Q: The target is an alpha/beta hydrolase family protein from Tetrahymena thermophila, and the binder is an 84-residue minibinder.

Target: MNIQKKANLVIFIHGFKASSLSAKGMYLKEQFEDFINPSLPISPKLQFITLDQLVQAFSQFYHQITLIGSSLGGFLSICLLKKYPNLCKVVLINPAVHCEVTLSKYIGENEDFGGTKFVLNNTHIQELSDLKTTLDEQTQKERVLLLVQTGDQLLDYKEALQYLPHAQTDIYQGGDHSYINLDQKMDLIKNFVNSV

Starting design: MSRLSDAEFRRRLAEAVEALDEAHEDVDEDISPLFRALLAAAESSGNPELIRRAFEYYYDQNEDNPEVRELIRRFIEILAEYER

Here is the predicted structure of the unmutated complex.
């Protein structure tokens, strides 16, 4: 039986120490009809494999898959867009574009936001380095919406601007790493998702 | 169809993941990451209908593998019972 494909699925990709229960993911769940928000394992390689399998599975049902990625989830969104430049779009929210550097200071014992303990190790950092990729100019122009806040205390927003210089970009003066006032950007996000 | 409680749904999904892990390696190596990803999305996202439809597609794609089809049928049943 041939299945009529729907226009768009949103996959929210959470950041480091977060889960499917993150405030941003829970908010976005209410904004889109077709939406999934997987909790990802600790290993970056397994994070990518999980997301890659989901994109492949849902490509059977959707003409487009929009990945909305926060922080580390932004890094993973870029990696997936490189593999699927004609299927995917990405919305990057305060993305971490140099995760192998940013996360190296967390090597050792950690606790996620739900209180579960885990270990980050050098193998995980190498996996980030192995995944790291770049996007060509046309892909950035057509497939990337970059949302950054200049007040991000964890990530220098200028790094994302330099990494994705051709992306459609919204620079919010102030704010923080959590990306305050995301609701004010929902029209921009939805227009981007729905553009042909 | 009667709805599973959230706790019972998660317990049934955990058992499904164990069954997937216990299925033999020649069935699992190419398919196991996919099914694990779908179950992870169902467990966490609250959109079990989308995940069930994905499993239904893969059920049809595995006509030649009754062991895989039986695993998928179990996953579909869990998702269908949790849906409103």
């Amino acid at each position: 039986m041939n299945i009529q494909k729907k226009a768009n699925l949103v996959i929210f990709i959470h950041g480091f120490k977060a889960s499917s229960l993150s405030a941003k993911g829970m908010y976005l769940k209410e904004q889109f009809e077709d939406f999934i928000n997987p909790s990802l394992p600790i290993s970056p390689k397994l994070q990518f494999i999980t997301l890659d399998q989901l994109v492949q599975a849902f490509s059977q049902f959707y003409h487009q898959i929009t990945l909305i990625g926060s922080s580390l989830g932004g890094f993973l969104s870029i990696c997936l867009l490189k593999k699927y430049p004609n299927l995917c779009k990405v919305v990057l929210i305060n993305p971490a574009v140099h995760c192998e550097v940013t996360l190296s200071k967390y090597i050792g014992e950690n606790e996620d936001f739900g209180g579960t303990k885990f270990v980050l190790n050098n193998t995980h950092i190498q996996e980030l380095s192995d995944l790291k990729t770049t996007l060509d100019e046309q892909t950035q122009k057509e497939r990337v919406l970059l949302l950054v806040q200049t007040g991000d205390q964890l990530l220098d927003y200028k790094e994302a601007l330099q990494y994705l210089p051709h992306a459609q970009t919204d620079i919010y003066q102030g704010g923080d790493h959590s990306y305050i006032n995301l609701d004010q950007k929902m029209d921009l996000i939805k227009n981007f998702v729905n553009s042909v | 169809m009667s709805r599973l409680s959230d706790a019972e749904f998660r317990r049934r999904l955990a058992e499904a993941v164990e069954a997937l892990d216990e299925a033999h390696e020649d069935v699992d190596e190419d398919i196991s990451p996919l099914f694990r990803a779908l179950l992870a999305a169902a467990e966490s996202s609250g959109n079990p209908e989308l995940i069930r439809r994905a499993f239904e597609y893969y059920y049809d794609q595995n006509e030649d593998n009754p062991e895989v089809r039986e695993l998928i049928r179990r996953f579909i049943e869990i998702l269908a019972e949790y849906e409103r």

How does this design sit on the target?

A: The structures are computed rather than measured, so every effect on binding is a prediction. The binder docks through its second and third helices. On helix 2, Leu34, Ala37 and Ala41 lie along the target helix bearing Thr50, Gln53 and Leu54. The binder's Leu38, Leu50, Ile51 and Ala54 gather around target Phe58.

Q: Can changing the binder's leucine 34 to alanine be regarded as beneficial?

A: No, it is predicted to be highly detrimental. Leu34 rests against target Gln53, and with alanine no reliable binding pose emerges. A lone methyl group probably cannot reach far enough to replace that packing.

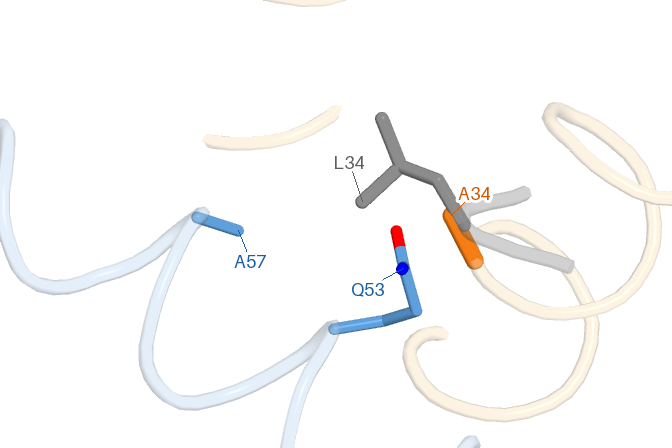
Leucine 34 to alanine, overlaid on the earlier pose, with the old side chain gray, the new one orange, and target Gln53 and Ala57 blue. These views use one predicted model apiece and draw its polar contacts as dashes; the discussion ignores those that don't recur across predictions.

Q: What is expected from leucine 50 to tyrosine together with tyrosine 57 to leucine?

A: Binding is likely much impaired relative to the start. On helix 3, Leu50 contacts target Asp34 and Phe58, while Tyr57 hydrogen-bonds to target Gln60 and lies against it and Phe61. The variant cannot be placed with confidence, and either substitution could be responsible.

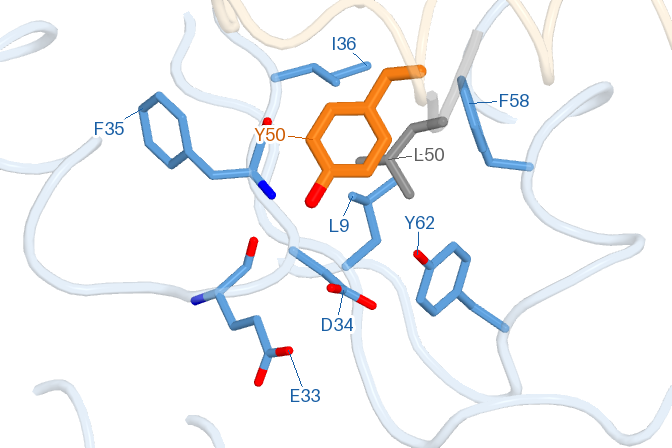
Leucine 50 to tyrosine, overlaid on the earlier pose, near target Asp34, Ile36 and Phe58.

Q: Does leucine 50 to arginine hurt binding?

A: Yes, it hurts predicted binding severely, leaving no dependable pose. A long, charged side chain presumably fits poorly where leucine meets target Phe58, even with the target's acidic Asp34 nearby.

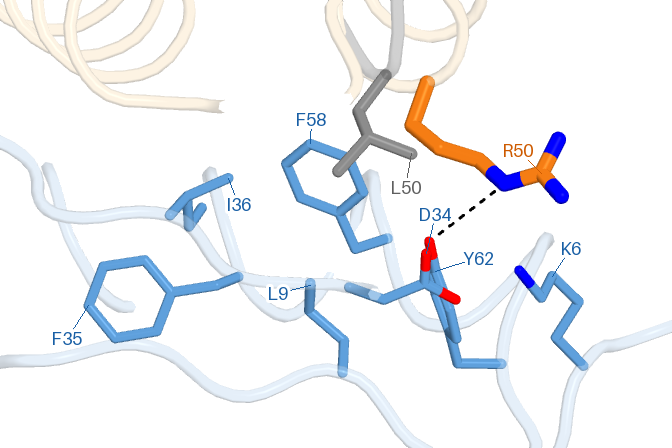
Leucine 50 to arginine, with target Lys6, Asp34 and Phe58.

Q: Is tyrosine 57 to isoleucine beneficial?

A: No, it is strongly detrimental in the prediction, and the docking becomes uncertain. Isoleucine cannot supply the side-chain hydrogen bond to target Gln60 or a flat ring against target Phe61, which suggests that hydrophobicity alone is insufficient here.

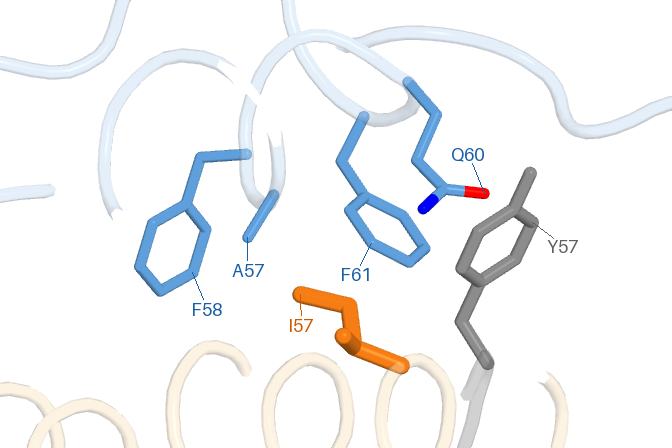
Tyrosine 57 to isoleucine, beside target Gln60 and Phe61.

Q: How should alanine 41 to asparagine compare with the starting design?

A: Binding is likely far weaker. Ala41 sits against target Leu54, and the variant finds no convincing pose. There may be too little room for a larger, polar side chain.

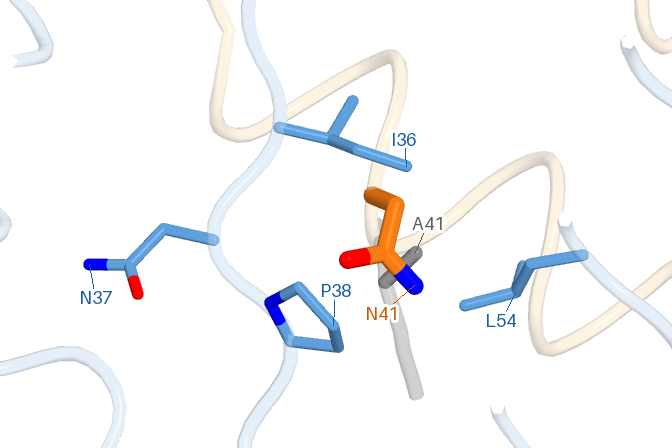
Alanine 41 to asparagine, among target Ile36, Asn37, Pro38 and Leu54.

Q: Does leucine 50 to isoleucine hurt?

A: No, it is predicted to help, and this variant becomes the best design so far. Ile50 keeps leucine's contacts with target Asp34 and Phe58 and adds target Leu9 and Ile36. Its compact, branched shape seems to suit this largely hydrophobic patch.

Other contacts rearrange. Binder Asp30, Pro33 and Leu34 gain target Ile49, Pro41 and Leu54, respectively. Binder Ala37 loses its packing against target Thr50 and Leu54, and binder Leu38 leaves target Phe58.

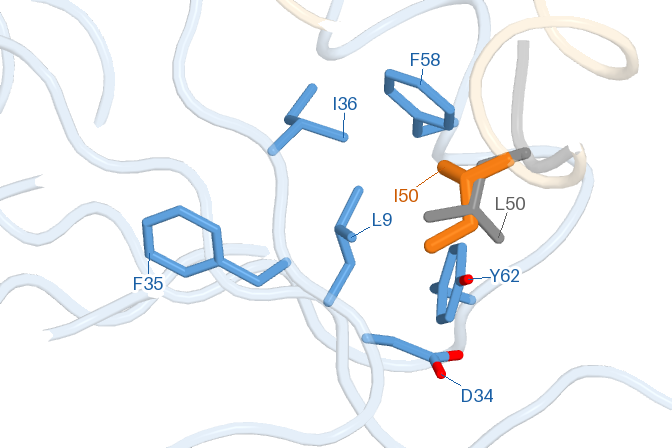
Leucine 50 to isoleucine, with target Leu9, Asp34, Ile36 and Phe58.

Q: With Ile50 carried forward, can arginine 53 to glutamine be considered beneficial?

A: No, it is predicted to be detrimental. In this pose, both side chains reach from helix 3 to target Phe61, so the contacts do not explain the loss.

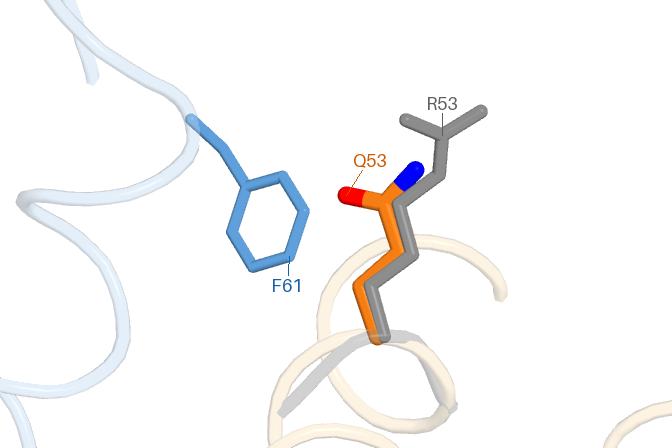
Arginine 53 to glutamine, beside target Phe61.

Q: What is the expected outcome of aspartate 30 to proline plus serine 45 to threonine?

A: Binding is likely impaired relative to the best design so far. Both positions are on helix 2. Pro30 loses aspartate's contact with target Ile49, while Thr45 hydrogen-bonds to the backbone of target Phe35, which serine only grazes. New contacts elsewhere, including binder Ala41 with target Ile36, do not compensate. Proline may disturb the local backbone, but this pair cannot separate the two effects.

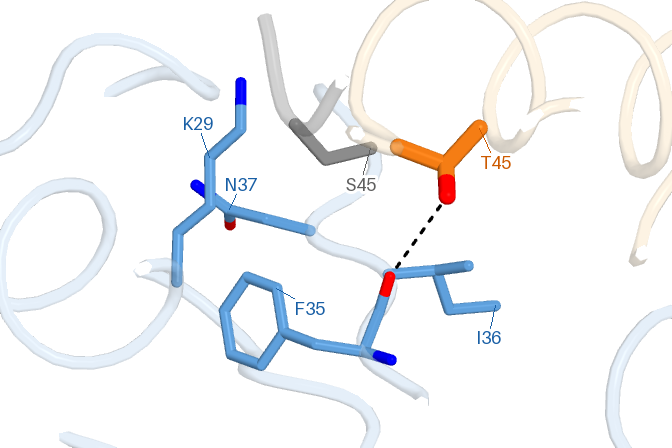
Serine 45 to threonine, near target Lys29, Phe35, Ile36 and Asn37.

Q: Does combining serine 44 to leucine with serine 45 to aspartate hurt?

A: Yes, predicted binding suffers greatly, with no trustworthy pose. On helix 2, Ser44 touches target Ser20 and uses its backbone to hydrogen-bond to target Lys29, while Ser45 makes only glancing contacts. Added bulk or charge could disrupt this close approach.

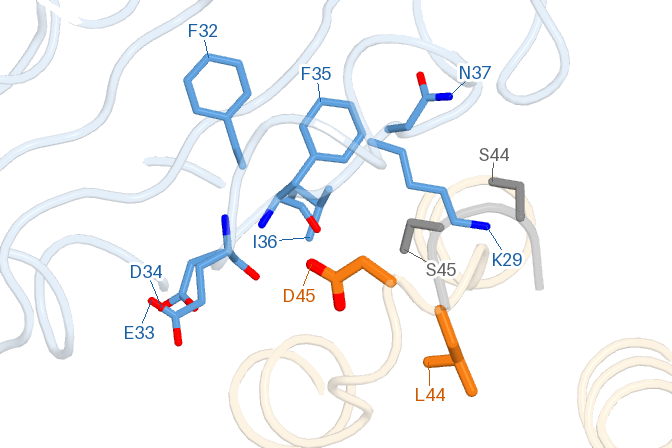
Serine 44 to leucine and serine 45 to aspartate, overlaid on the earlier pose, near target Lys29, Asp34 and Asn37.

Q: Is there a benefit from alanine 37 to asparagine with serine 44 to leucine?

A: No, the pair is computed to be very detrimental, and its placement is unresolved. Binder Ala37 only brushes target Pro38, Ser39 and Thr50, so asparagine might crowd them. Leu44 is shared with the previous variant, which makes it a suspect without establishing blame.

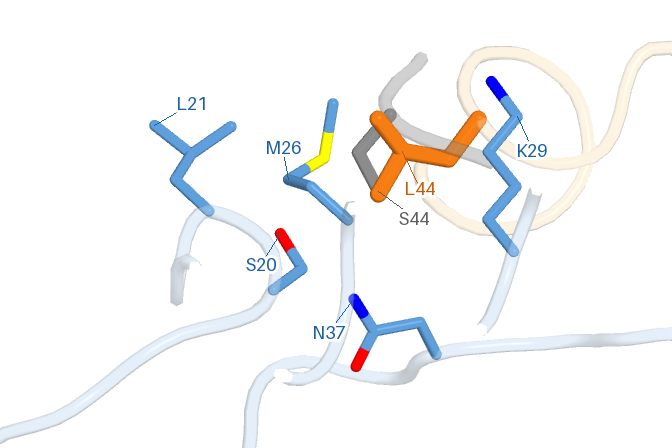
Serine 44 to leucine, with target Ser20, Met26, Lys29 and Asn37.

Q: How is leucine 38 to tyrosine expected to fare?

A: Binding is likely far poorer than in the best design so far. There, Leu38 on helix 2 nestles against target Leu54, whereas the variant has no credible pose. The rigid ring and its hydroxyl probably fit badly between the helices.

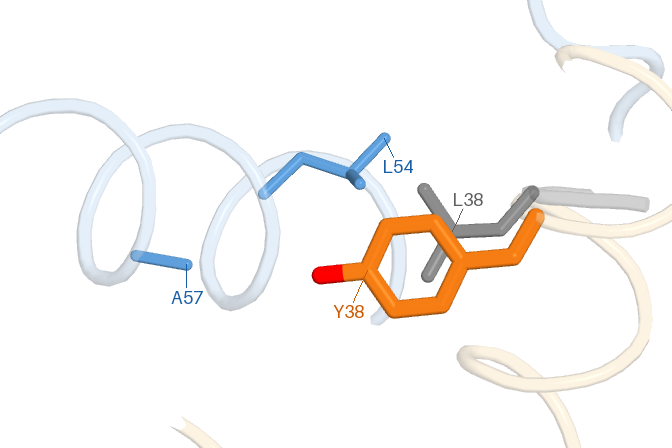
Leucine 38 to tyrosine, beside target Leu54 and Ala57.

Q: Does alanine 41 to isoleucine hurt?

A: Yes, it badly hurts modelled binding. Ala41 now skims target Asn37 and Pro38. Isoleucine reaches target Leu54, but the binder shifts. Despite some new contacts, its Asp30, Pro33 and Leu34 lose target Ile49, Pro41 and Gln53, respectively. Since both asparagine and isoleucine fare poorly here, size is the likely problem.

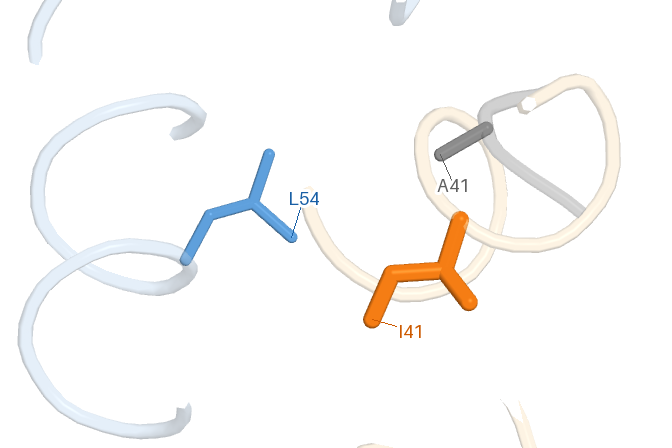
Alanine 41 to isoleucine beside target Leu54, with the old binder overlaid on the new pose.

Q: Can tyrosine 58 to serine be regarded as beneficial?

A: No, it is expected to be sharply detrimental. The binder's Tyr58, on helix 3, covers target Gln53 and Ala57 and hydrogen-bonds to the Gln53 backbone. Serine yields no reliable pose, presumably because it keeps a hydroxyl but lacks the ring's reach and surface.

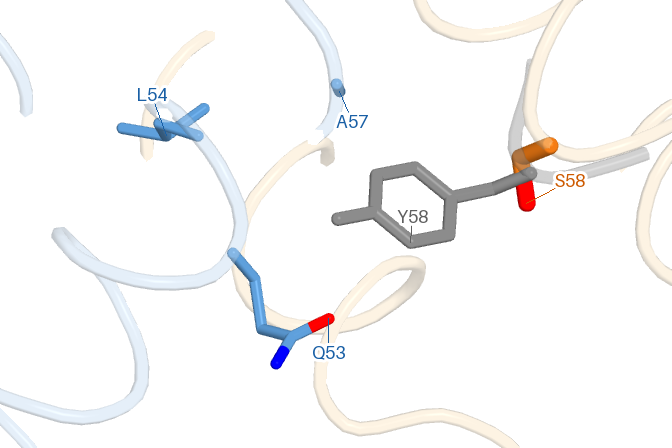
Tyrosine 58 to serine, with target Gln53, Leu54 and Ala57.

Q: What is expected of tyrosine 58 to phenylalanine?

A: Binding is likely improved, and this substitution joins Ile50 in the best design so far. The hydrogen bond disappears, but the ring still lies against target Gln53 and Ala57. Taken with the serine variant, this suggests that the ring is what matters. The hydroxyl may cost more to remove from water than its bond repays.

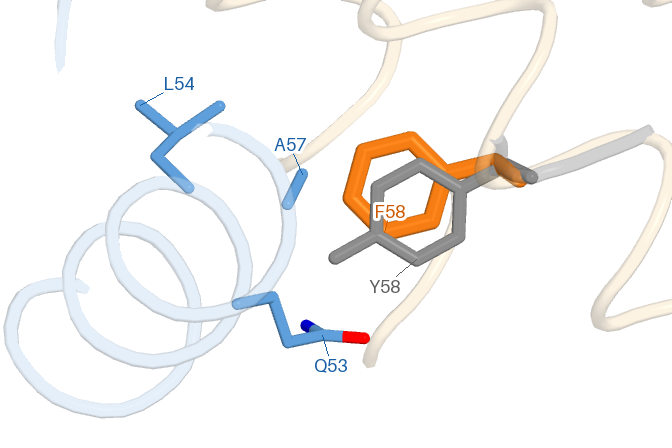
Tyrosine 58 to phenylalanine, with target Gln53, Leu54 and Ala57.

Q: Does valine 27 to leucine together with asparagine 47 to arginine hurt?

A: No, the pair helps predicted binding, and both loop substitutions are kept. Position 27 has no lasting target contact before or after. Asn47 hydrogen-bonds to the backbone of target Phe35, whereas Arg47 bonds to the backbone of target Glu33 and forms a salt bridge with target Asp34, though it also approaches the target's positive Lys6.

Binder Glu29 gains target Leu46, while binder Asp30 and Ile50 lose target Ile49 and Leu9, respectively. The salt bridge is a plausible contributor, but neither substitution is assessed alone.

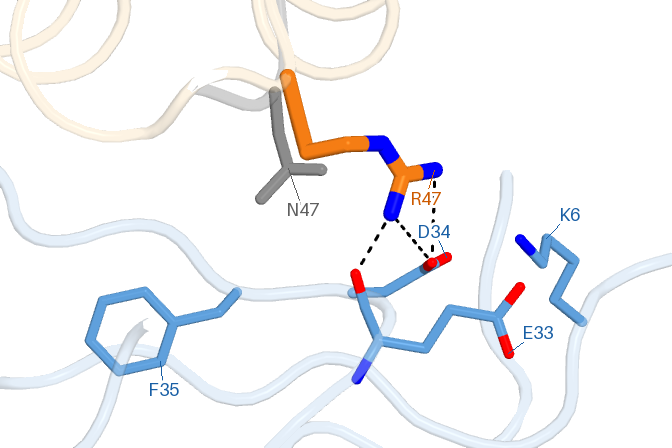
Asparagine 47 to arginine, with target Lys6, Glu33, Asp34 and Phe35.

Q: Is serine 45 to threonine beneficial by itself?

A: No, it is predicted to be inconsequential and is not kept. Threonine turns serine's light touches into packing against target Phe35 and Ile36, with no evident gain. This hints that proline caused the earlier pair's loss, although the surrounding design has since changed.

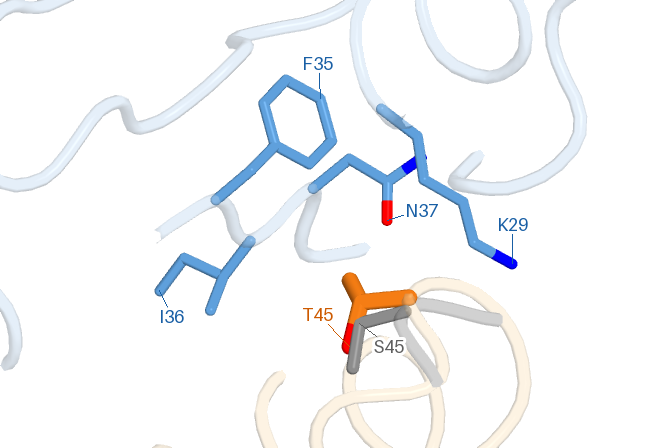
Serine 45 to threonine, beside target Lys29, Phe35, Ile36 and Asn37.

Q: Which design is best overall?

A: It combines valine 27 to leucine, asparagine 47 to arginine, leucine 50 to isoleucine and tyrosine 58 to phenylalanine. Its predicted binding is far better than the starting design's, and its interface is modelled with confidence.

Final design: MSRLSDAEFRRRLAEAVEALDEAHEDLDEDISPLFRALLAAAESSGRPEIIRRAFEYFYDQNEDNPEVRELIRRFIEILAEYER

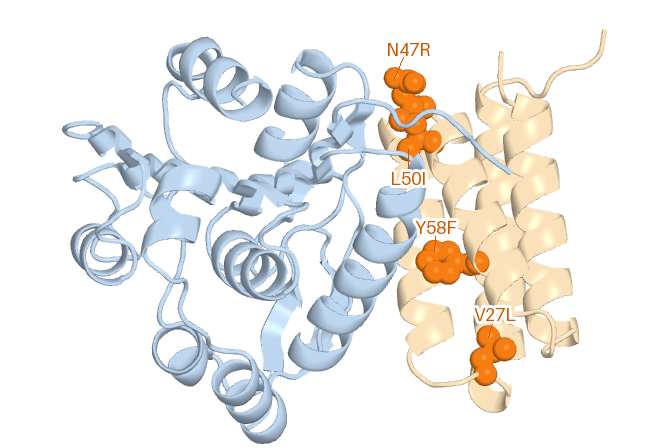
The whole final complex, with the target pale blue, the binder pale orange and the substituted side chains as orange spheres.

Q: What does this target want from a binder?

A: The predictions favor closely fitted hydrophobic side chains along the target helix from Gln53 to Phe61. On the binder, that means leucines at 34 and 38, isoleucine at 50, tyrosine at 57 and phenylalanine at 58, with arginine preferred over glutamine at 53. Polar contacts complete the interface: binder Ser44 meets target Lys29 and Asn37, and binder Arg47, favored in combination with Leu27, meets target Glu33 and Asp34.

They also favor keeping binder position 41 small and, less certainly, positions 37 and 44, while 45 accepts serine or threonine. They argue against shortening Leu34, putting tyrosine at 38 or arginine at 50, and removing either aromatic ring at 57 or 58.